# Substitutions in a nanobody designed against an ArsR/SmtB family regulator

The target was an ArsR/SmtB family metalloregulatory transcription factor from the Terrabacteria group.

Target sequence: MLPLYLKVMKALGDTSRVRILKMLEHKGELCVCDMINVLALSQPTVSNHLALLKEADLLKDRKEGRWVYYSLNRSANVYGKTLLGQLQEWMNDEPVFIEDRRRLDQMDDSGCALDEEKR

Starting nanobody, numbered sequentially along the chain: QVQLQESGGGLVQAGGSLRLSCAASGSLDGIEAMGWYRQAPGKEREFVAGITYNGRTNYADSVKGRFTISRDNDTVYLQMNSLKPEDTAVYYCAASLRHRGGRLIEPAYWGQGTQVTVSS

Computed backbone of the complex, before any changes:
Amino acid sequence: MLPLYLKVMKALGDTSRVRILKMLEHKGELCVCDMINVLALSQPTVSNHLALLKEADLLKDRKEGRWVYYSLNRSANVYGKTLLGQLQEWMNDEPVFIEDRRRLDQMDDSGCALDEEKR
Amino acid sequence: QVQLQESGGGLVQAGGSLRLSCAASGSLDGIEAMGWYRQAPGKEREFVAGITYNGRTNYADSVKGRFTISRDNDTVYLQMNSLKPEDTAVYYCAASLRHRGGRLIEPAYWGQGTQVTVSS
């Protein structure tokens, strides 16, 4: 329990990773290019953040063609489940998270998505 | 696992209304969204409406303003107003571990379907 707890707490100790988690809460799932566009970070930087979050068991992924989509893993462990639930309620009025949600709402499903997902 | 049972289908005159229900049972852990698809004869199954566990909704353009999806505990409803003959289809309840803005992604569970027929 302690090693997993520490892994989760370390994963949450970064502004970009918290932004990723709150974006996924809002949208359900996102591909890497959607996150790059909103975060204004390089692909290697975003990929490193996603790897840390996945190592902490906070994300699940799926592949569709060449694209990888990420979503929250709300049922994997007690620490992640509790903290993701609290993050859903915390800090929603912070300007950075308001702007992230606004940008996500302006994006349609055509980011990294295949043509059939536009429908 | 998860079992989905639809009800409320039937025959209705154009301009009329129907309300579909979908009762979910079994282990619902991990279900992020539930919703409705439909399949008319000779056509592919298409998304109609979805609702997330926290109430966010998404609708296909063809039904916006006429159909309303809602949820009460483990039961999801589709209120269908101003029905048209082109709404005639088998309506399927679906549940998914994933969604995008309330649109279900790769639904893992499906109901048996309920027929909706709209006569002119």
């Amino acid at each position: 329990m302690l090693p997993l707890y520490l892994k989760v707490m370390k994963a949450l100790g970064d502004t970009s990773r918290v932004r990723i988690l709150k974006m996924l809460e809002h949208k359900g799932e996102l591909c890497v290019c959607d996150m790059i566009n909103v975060l204004a970070l390089s692909q290697p930087t975003v990929s490193n953040h996603l790897a840390l979050l996945k190592e902490a068991d906070l994300l699940k992924d799926r592949k569709e063609g060449r694209w990888v989509y990420y979503s929250l893993n709300r049922s994997a462990n007690v620490y992640g489940k509790t903290l993701l639930g609290q993050l859903q309620e915390w800090m929603n009025d912070e300007p950075v998270f308001i702007e992230d949600r606004r940008r996500l709402d302006q994006m349609d499903d055509s980011g990294c998505a295949l043509d059939e997902e536009k429908r | 696992q998860v079992q989905l049972q639809e009800s409320g289908g039937g025959l209705v005159q154009a301009g009329g209304s129907l309300r579909l229900s979908c009762a979910a049972s079994g282990s619902l852990d991990g279900i992020e969204a539930m919703g409705w698809y439909r399949q008319a004869p000779g056509k592919e199954r298409e998304f109609v409406a979805g609702i997330t566990y926290n109430g966010r909704t998404n609708y296909a353009d063809s039904v916006k303003g006429r159909f309303t999806i809602s949820r009460d505990n483990d039961t999801v409803y589709l209120q269908m107003n101003s029905l048209k003959p082109e709404d005639t289809a088998v309506y399927y309840c679906a549940a998914s571990l994933r969604h995008r803005g309330g649109r279900l992604i790769e639904p893992a569970y499906w109901g048996q379907g309920t027929q909706v027929t709209v006569s002119s």

All structures and effects on binding are a computational model's estimates, and none was measured.

## 1. L97Q

Binder L97, in CDR3, hydrogen bonded through its backbone to target K60. In the L97Q variant, predicted recognition of the target was about equal to that of the starting design, which remained the running best. Glutamine kept the bond, as expected of a contact made by the main chain.

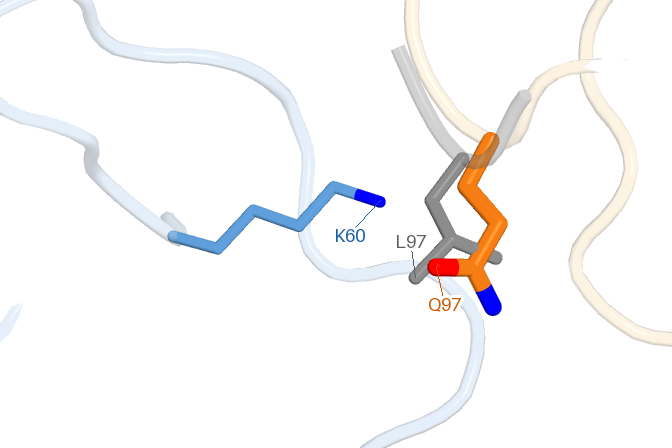
L97Q beside target K60, with the old side chain in gray, the new one in orange and the target in blue. Only one of the repeated predictions is pictured each time, with dashes for its possible hydrogen bonds; the description keeps to bonds found in a majority of the models.

## 2. N54D and R103E

Binder N54, in CDR2, only grazed target E25 and Q88, while R103, in CDR3, had no persistent contact. In the model, N54D with R103E appeared to compromise binding, and the complex could not be placed with confidence. Aspartate may have been repelled by E25, although R103E could also have been responsible.

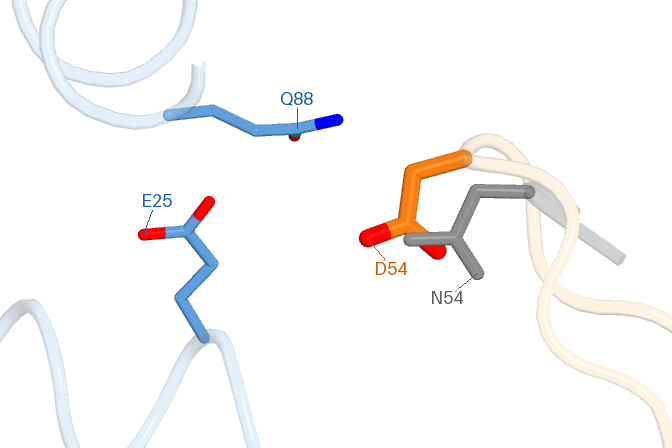
N54D with target E25 and Q88.

## 3. E32D and N54T

Binder E32, in CDR1, formed a salt bridge with target R74, and N54 lay at the edge of E25 and Q88. With E32D and N54T, the predicted hold on the target was looser. No reliable arrangement emerged. The shorter aspartate may have struggled to reach R74, but its effect could not be separated from that of the threonine.

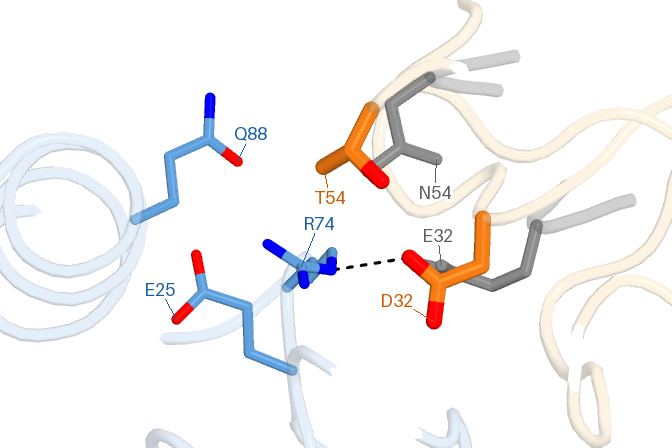
E32D and N54T with target E25, R74 and Q88.

## 4. L97E and G101Y

Both CDR3 residues bonded through their backbones, L97 to target K60 and G101 to the backbone of target K27. For predicted binding, L97E with G101Y was a large improvement, and the design became the running best.

Both backbone bonds survived. Y101 also packed against K27 and hydrogen bonded to target D105 and the backbone of L104, while binder R100 gained packing on K27. The tyrosine plausibly filled space that glycine had left empty, though this design alone could not apportion the credit.

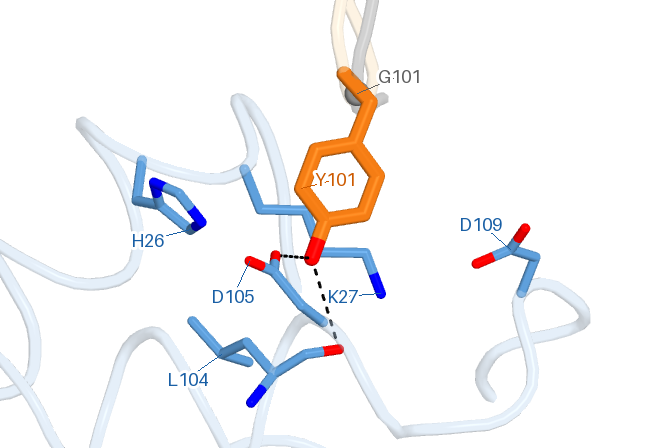
G101Y with target H26, K27, L104, D105 and D109.

## 5. I105F

Binder I105, in CDR3, packed against target R62. Relative to the running best, I105F greatly lowered the predicted affinity, leaving no dependable model of the complex. The larger, rigid ring may not have fitted the space that isoleucine occupied.

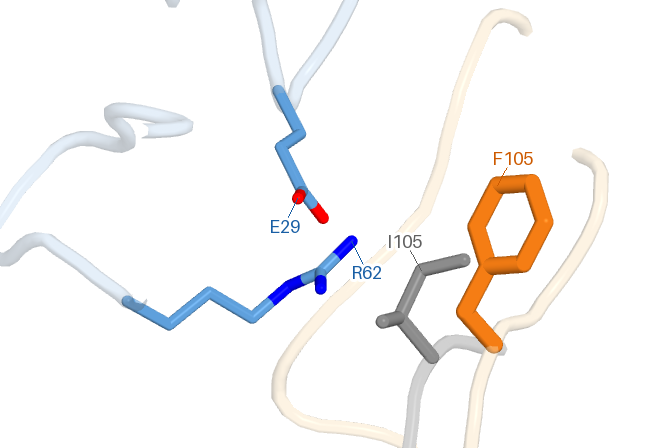
I105F with target E29 and R62.

## 6. N54S and R100Q

In the running best, binder N54 hydrogen bonded to target E25. R100, in CDR3, packed on target K27 and E29 and formed a salt bridge with E29, despite the nearby positive charge of R62. In the N54S/R100Q variant, modelled recognition was far poorer.

S54 still bonded to E25, but Q100 made only a hydrogen bond to the E29 backbone, and binder R98 took over the salt bridge. Binder Y53 lost its hydrogen bonds to target R74 and Q88, and binder R56 lost its bond to the H26 backbone. The cost therefore seemed spread over two loops.

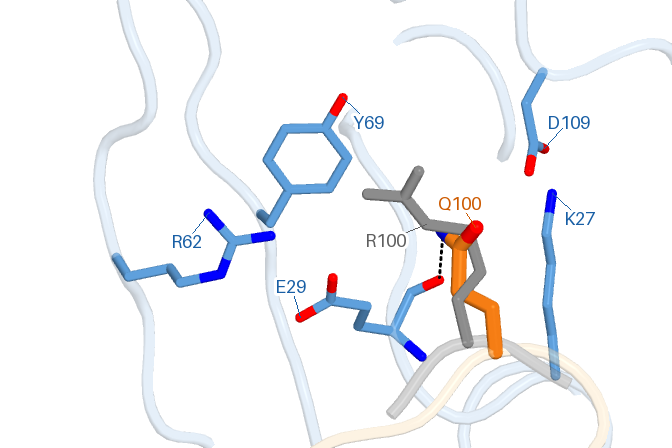
R100Q with target K27, E29, R62, Y69 and D109.

## 7. E32I

Binder E32 both packed against target R74 and paired with its charge. According to the prediction, E32I severely compromised binding, and the nanobody found no well-defined position. Isoleucine could offer packing but no charge, which suggested that the salt bridge mattered.

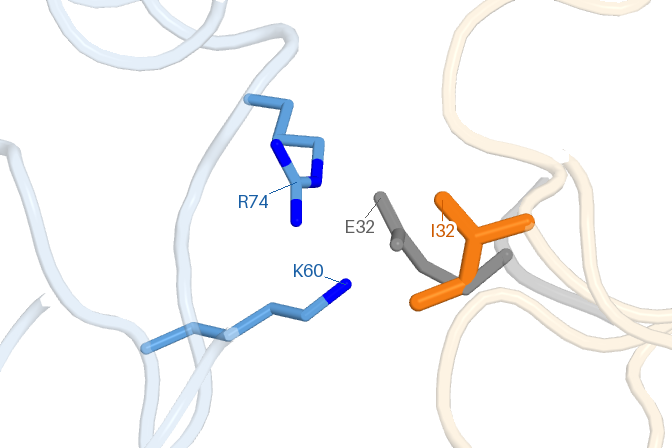
E32I, superimposed on the earlier design's pose, with target K60 and R74.

## 8. Y101F

Binder Y101 packed on target K27, shared a backbone bond with it, and hydrogen bonded to D105 and the L104 backbone. Y101F loosened the predicted hold on the target.

Phenylalanine kept both K27 contacts but lost those to L104 and D105. Binder R100 also exchanged its salt bridge with target E29 for one with D34, while bonding to the E29 backbone. Since only a hydroxyl had been removed, that group probably helped anchor the loop.

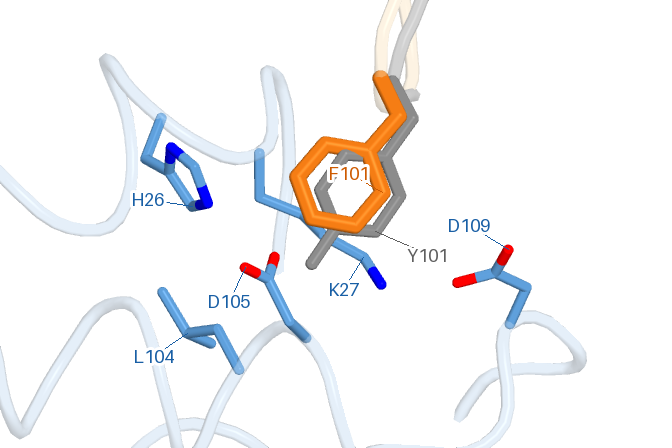
Y101F with target H26, K27, L104, D105 and D109.

## 9. R100Y and Y101R

Binder R100 paired with target E29, and Y101 spanned K27, L104 and D105. Exchanging them through R100Y and Y101R was a large setback for predicted binding, and the resulting pose was uncertain. The loop kept its composition and charge, so the placement of these side chains evidently mattered, with arginine facing E29 and tyrosine lying against K27.

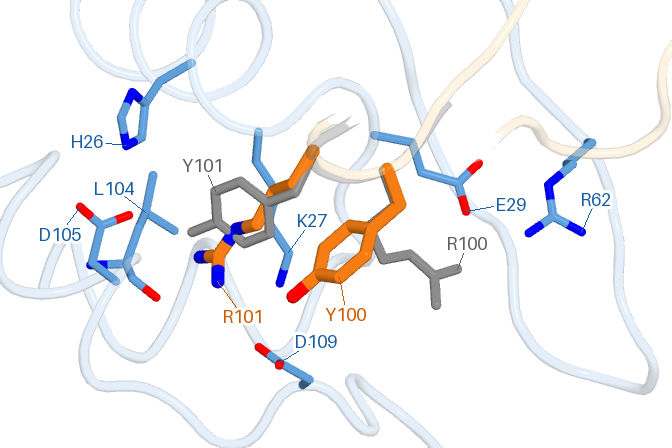
R100Y and Y101R, superimposed on the earlier design's pose, with target H26, K27, E29, R62, L104, D105 and D109.

## 10. N54S

Binder N54, hydrogen bonded to target E25, was here replaced alone. N54S lowered the predicted affinity relative to the running best.

Serine retained the bond, yet binder Y53 again lost its hydrogen bonds to R74 and Q88, and binder R98 lost one to the target's D61 backbone. Asparagine may have helped position the neighbouring tyrosine. The decline was smaller than in design 6, implying that R100Q had added to that loss.

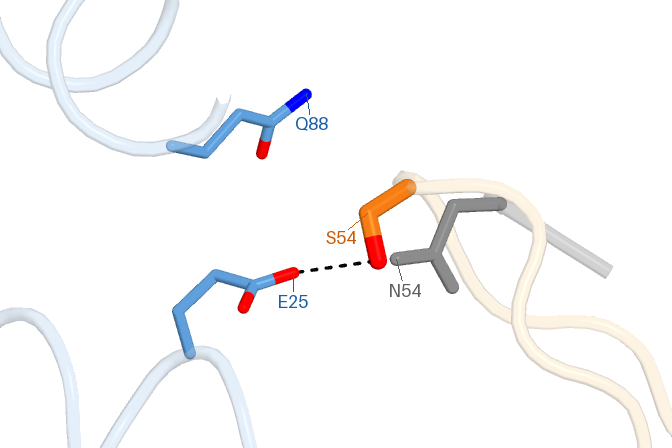
N54S with target E25 and Q88.

## 11. Y53H and R100D

Binder Y53, in CDR2, hydrogen bonded to target E25, R74 and Q88 and packed on the latter two, while R100 paired with E29. In the Y53H/R100D variant, predicted recognition was far poorer, with no trustworthy pose. Histidine has less reach than tyrosine, and aspartate would bring a negative charge near E29. Either might explain the result.

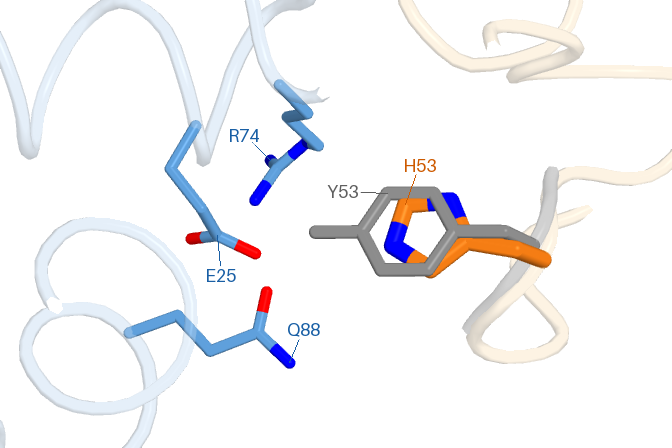
Y53H, superimposed on the earlier design's pose, with target E25, R74 and Q88.

## 12. D29R

Binder D29, in CDR1, formed a salt bridge with target K81. In the model, D29R appeared to compromise binding severely, and the complex was no longer confidently defined. Reversing the charge presumably turned attraction to K81 into repulsion.

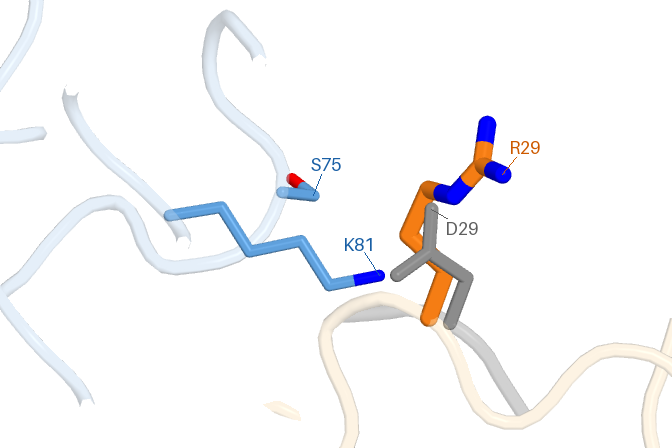
D29R with target S75 and K81.

## 13. R98Y

Binder R98, in CDR3, packed on target K60 and R62 and hydrogen bonded to the D61 backbone, with its positive charge close to that of R62. R98Y made the predicted hold much tighter, and this design became the running best.

Tyrosine kept the packing without the like-charge encounter, which probably outweighed losing the D61 bond. Binder I105 gained packing on target E29. The design also tolerated the loss of binder R56 packing on H26, R100 packing on K27, and the backbone bond from H99 to E29.

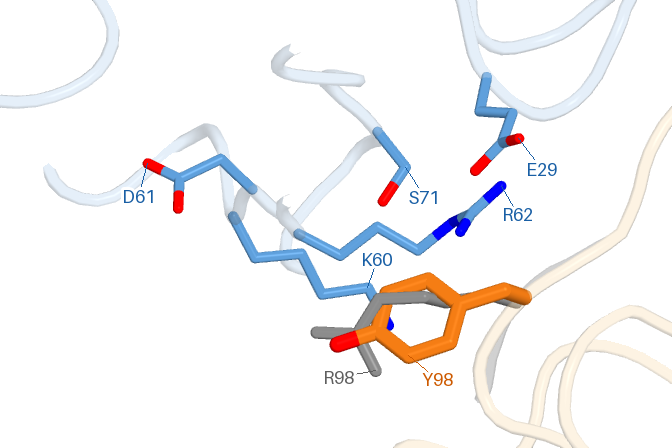
R98Y with target E29, K60, D61, R62 and S71.

## 14. R100Q

Binder R100 now packed on target E29 and Y69 and retained its salt bridge with E29, still close to R62. R100Q was a setback for predicted binding. Glutamine packed only on target K27. Removing positive charge near R62 did not help here, probably because this arginine, unlike R98 in the preceding running best, had an acidic partner.

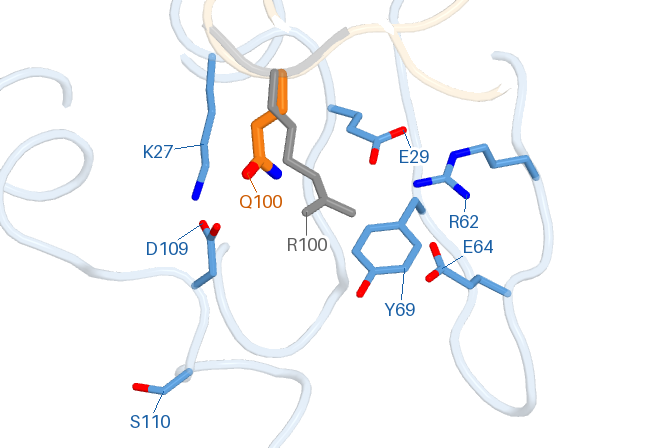
R100Q with target K27, E29, R62, E64, Y69, D109 and S110.

## 15. E97L

Binder E97 contacted target K60 through a backbone hydrogen bond. Restoring leucine with E97L left the predicted affinity about the same, and the running best kept E97.

The backbone bond persisted, and the salt bridge between binder D29 and target K81 reappeared. With leucine, glutamine and glutamate all tolerated, the gain in design 4 most likely came from G101Y.

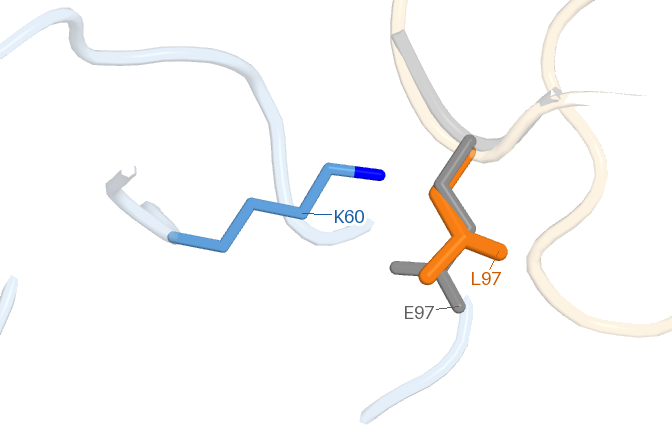
E97L with target K60.

## 16. N54K

Binder N54 still hydrogen bonded to target E25. In the N54K variant, predicted recognition was poorer than in the running best.

Lysine left E25, packed on target Q88 and formed a salt bridge with E89, while binder Y53 lost its hydrogen bond to Q88. As with serine, replacing the asparagine disturbed Y53, and the new salt bridge apparently did not compensate.

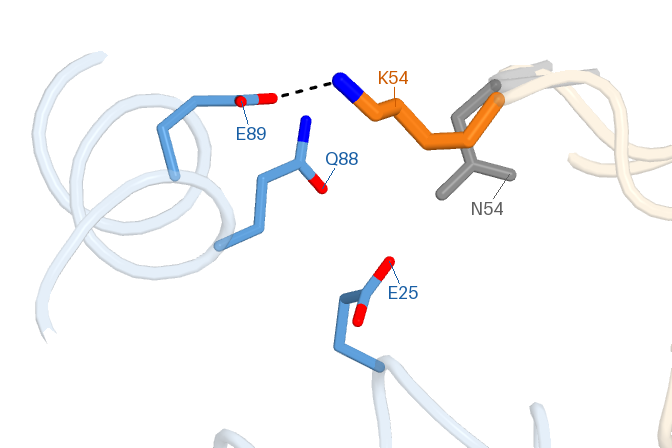
N54K with target E25, Q88 and E89.

## 17. G30N and Y101S

Binder G30, in CDR1, only brushed target K60 and S75. Y101 packed on H26 and K27, alongside its bonds to K27, L104 and D105. In the model, G30N with Y101S appeared to compromise binding.

N30 gained a hydrogen bond to S75, but S101 kept only the backbone bond to K27. Binder R56 paired with D105, H99 regained its backbone bond to target E29, and I105 shifted from E29 to R62. Losing the tyrosine's contacts was a likely cause, although G30N was never tested alone.

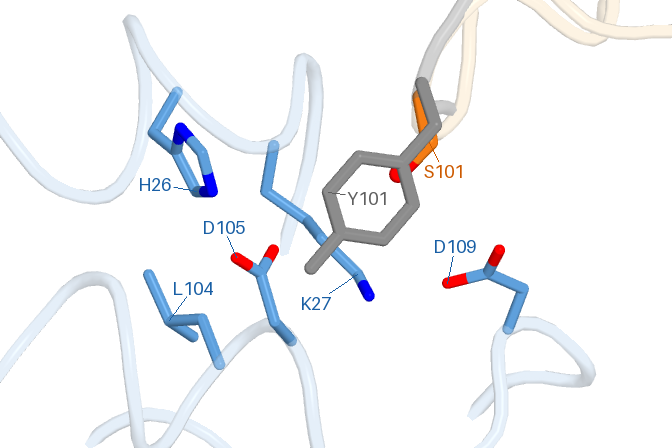
Y101S with target H26, K27, L104, D105 and D109.

## 18. Y53Q and R100H

Binder Y53 engaged target E25, R74 and Q88, and R100 engaged E29 and Y69. With Y53Q and R100H, the predicted hold was much looser.

Q53 made no lasting contact, and H100 packed only on K27. Binder D29 regained its salt bridge with K81, and I105 packed on R62. These gains apparently could not offset the loss of two well-connected side chains, whose separate costs remained unknown.

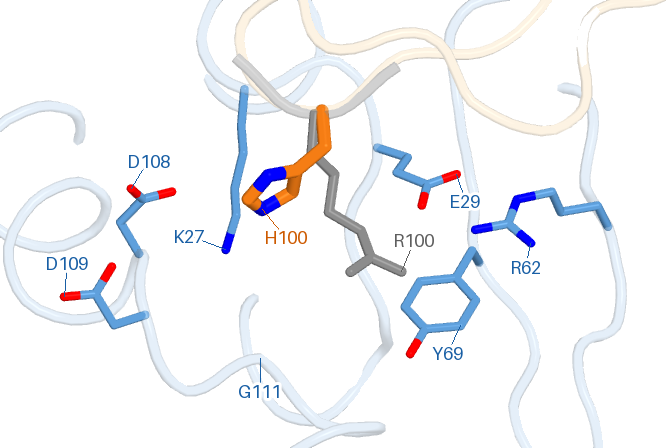
R100H with target K27, E29, R62, Y69, D108, D109 and G111.

## What the predictions favor

The best design overall was design 13, carrying L97E, R98Y and G101Y. Its interface was modelled with confidence, and it was predicted to bind far better than the starting nanobody.

Final sequence: QVQLQESGGGLVQAGGSLRLSCAASGSLDGIEAMGWYRQAPGKEREFVAGITYNGRTNYADSVKGRFTISRDNDTVYLQMNSLKPEDTAVYYCAASEYHRYGRLIEPAYWGQGTQVTVSS

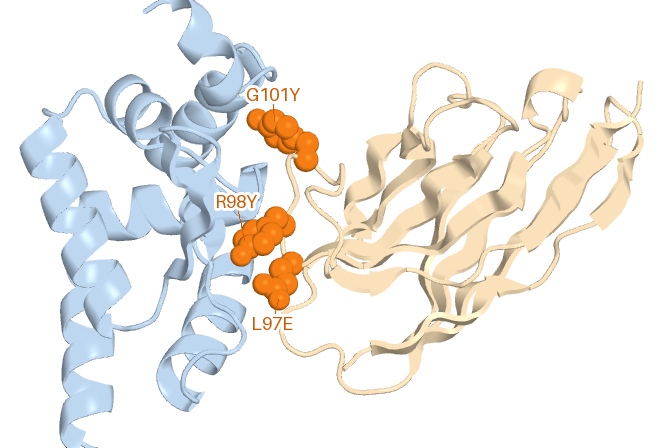
The final complex, with the target in pale blue, the binder in pale orange and the side chains that differ from the start as orange spheres.

In CDR3, the predictions favored an uncharged aromatic residue, tyrosine, at binder position 98 against target K60 and R62, and arginine at 100 to pair with target E29. Position 101 called for tyrosine, with its ring against H26 and K27 and its hydroxyl available to L104 and D105. Position 97 bonded through its backbone and accepted every side chain tried.

In CDR1, the predictions favored glutamate at 32 for target R74, and aspartate over arginine at 29 near K81. In CDR2, they favored asparagine at 54 beside a tyrosine at 53 that linked E25, R74 and Q88, although Y53 was only replaced together with R100. Binder R56, H99 and E106 also contacted the target, at H26, G28 and R62 respectively, but were never varied.

The models argued against removing the charges at binder positions 32 and 100, placing unpaired positive charge beside the target's basic residues, and enlarging I105 to phenylalanine. They also disfavored substitutions that added a contact while disturbing those of Y53 or Y101.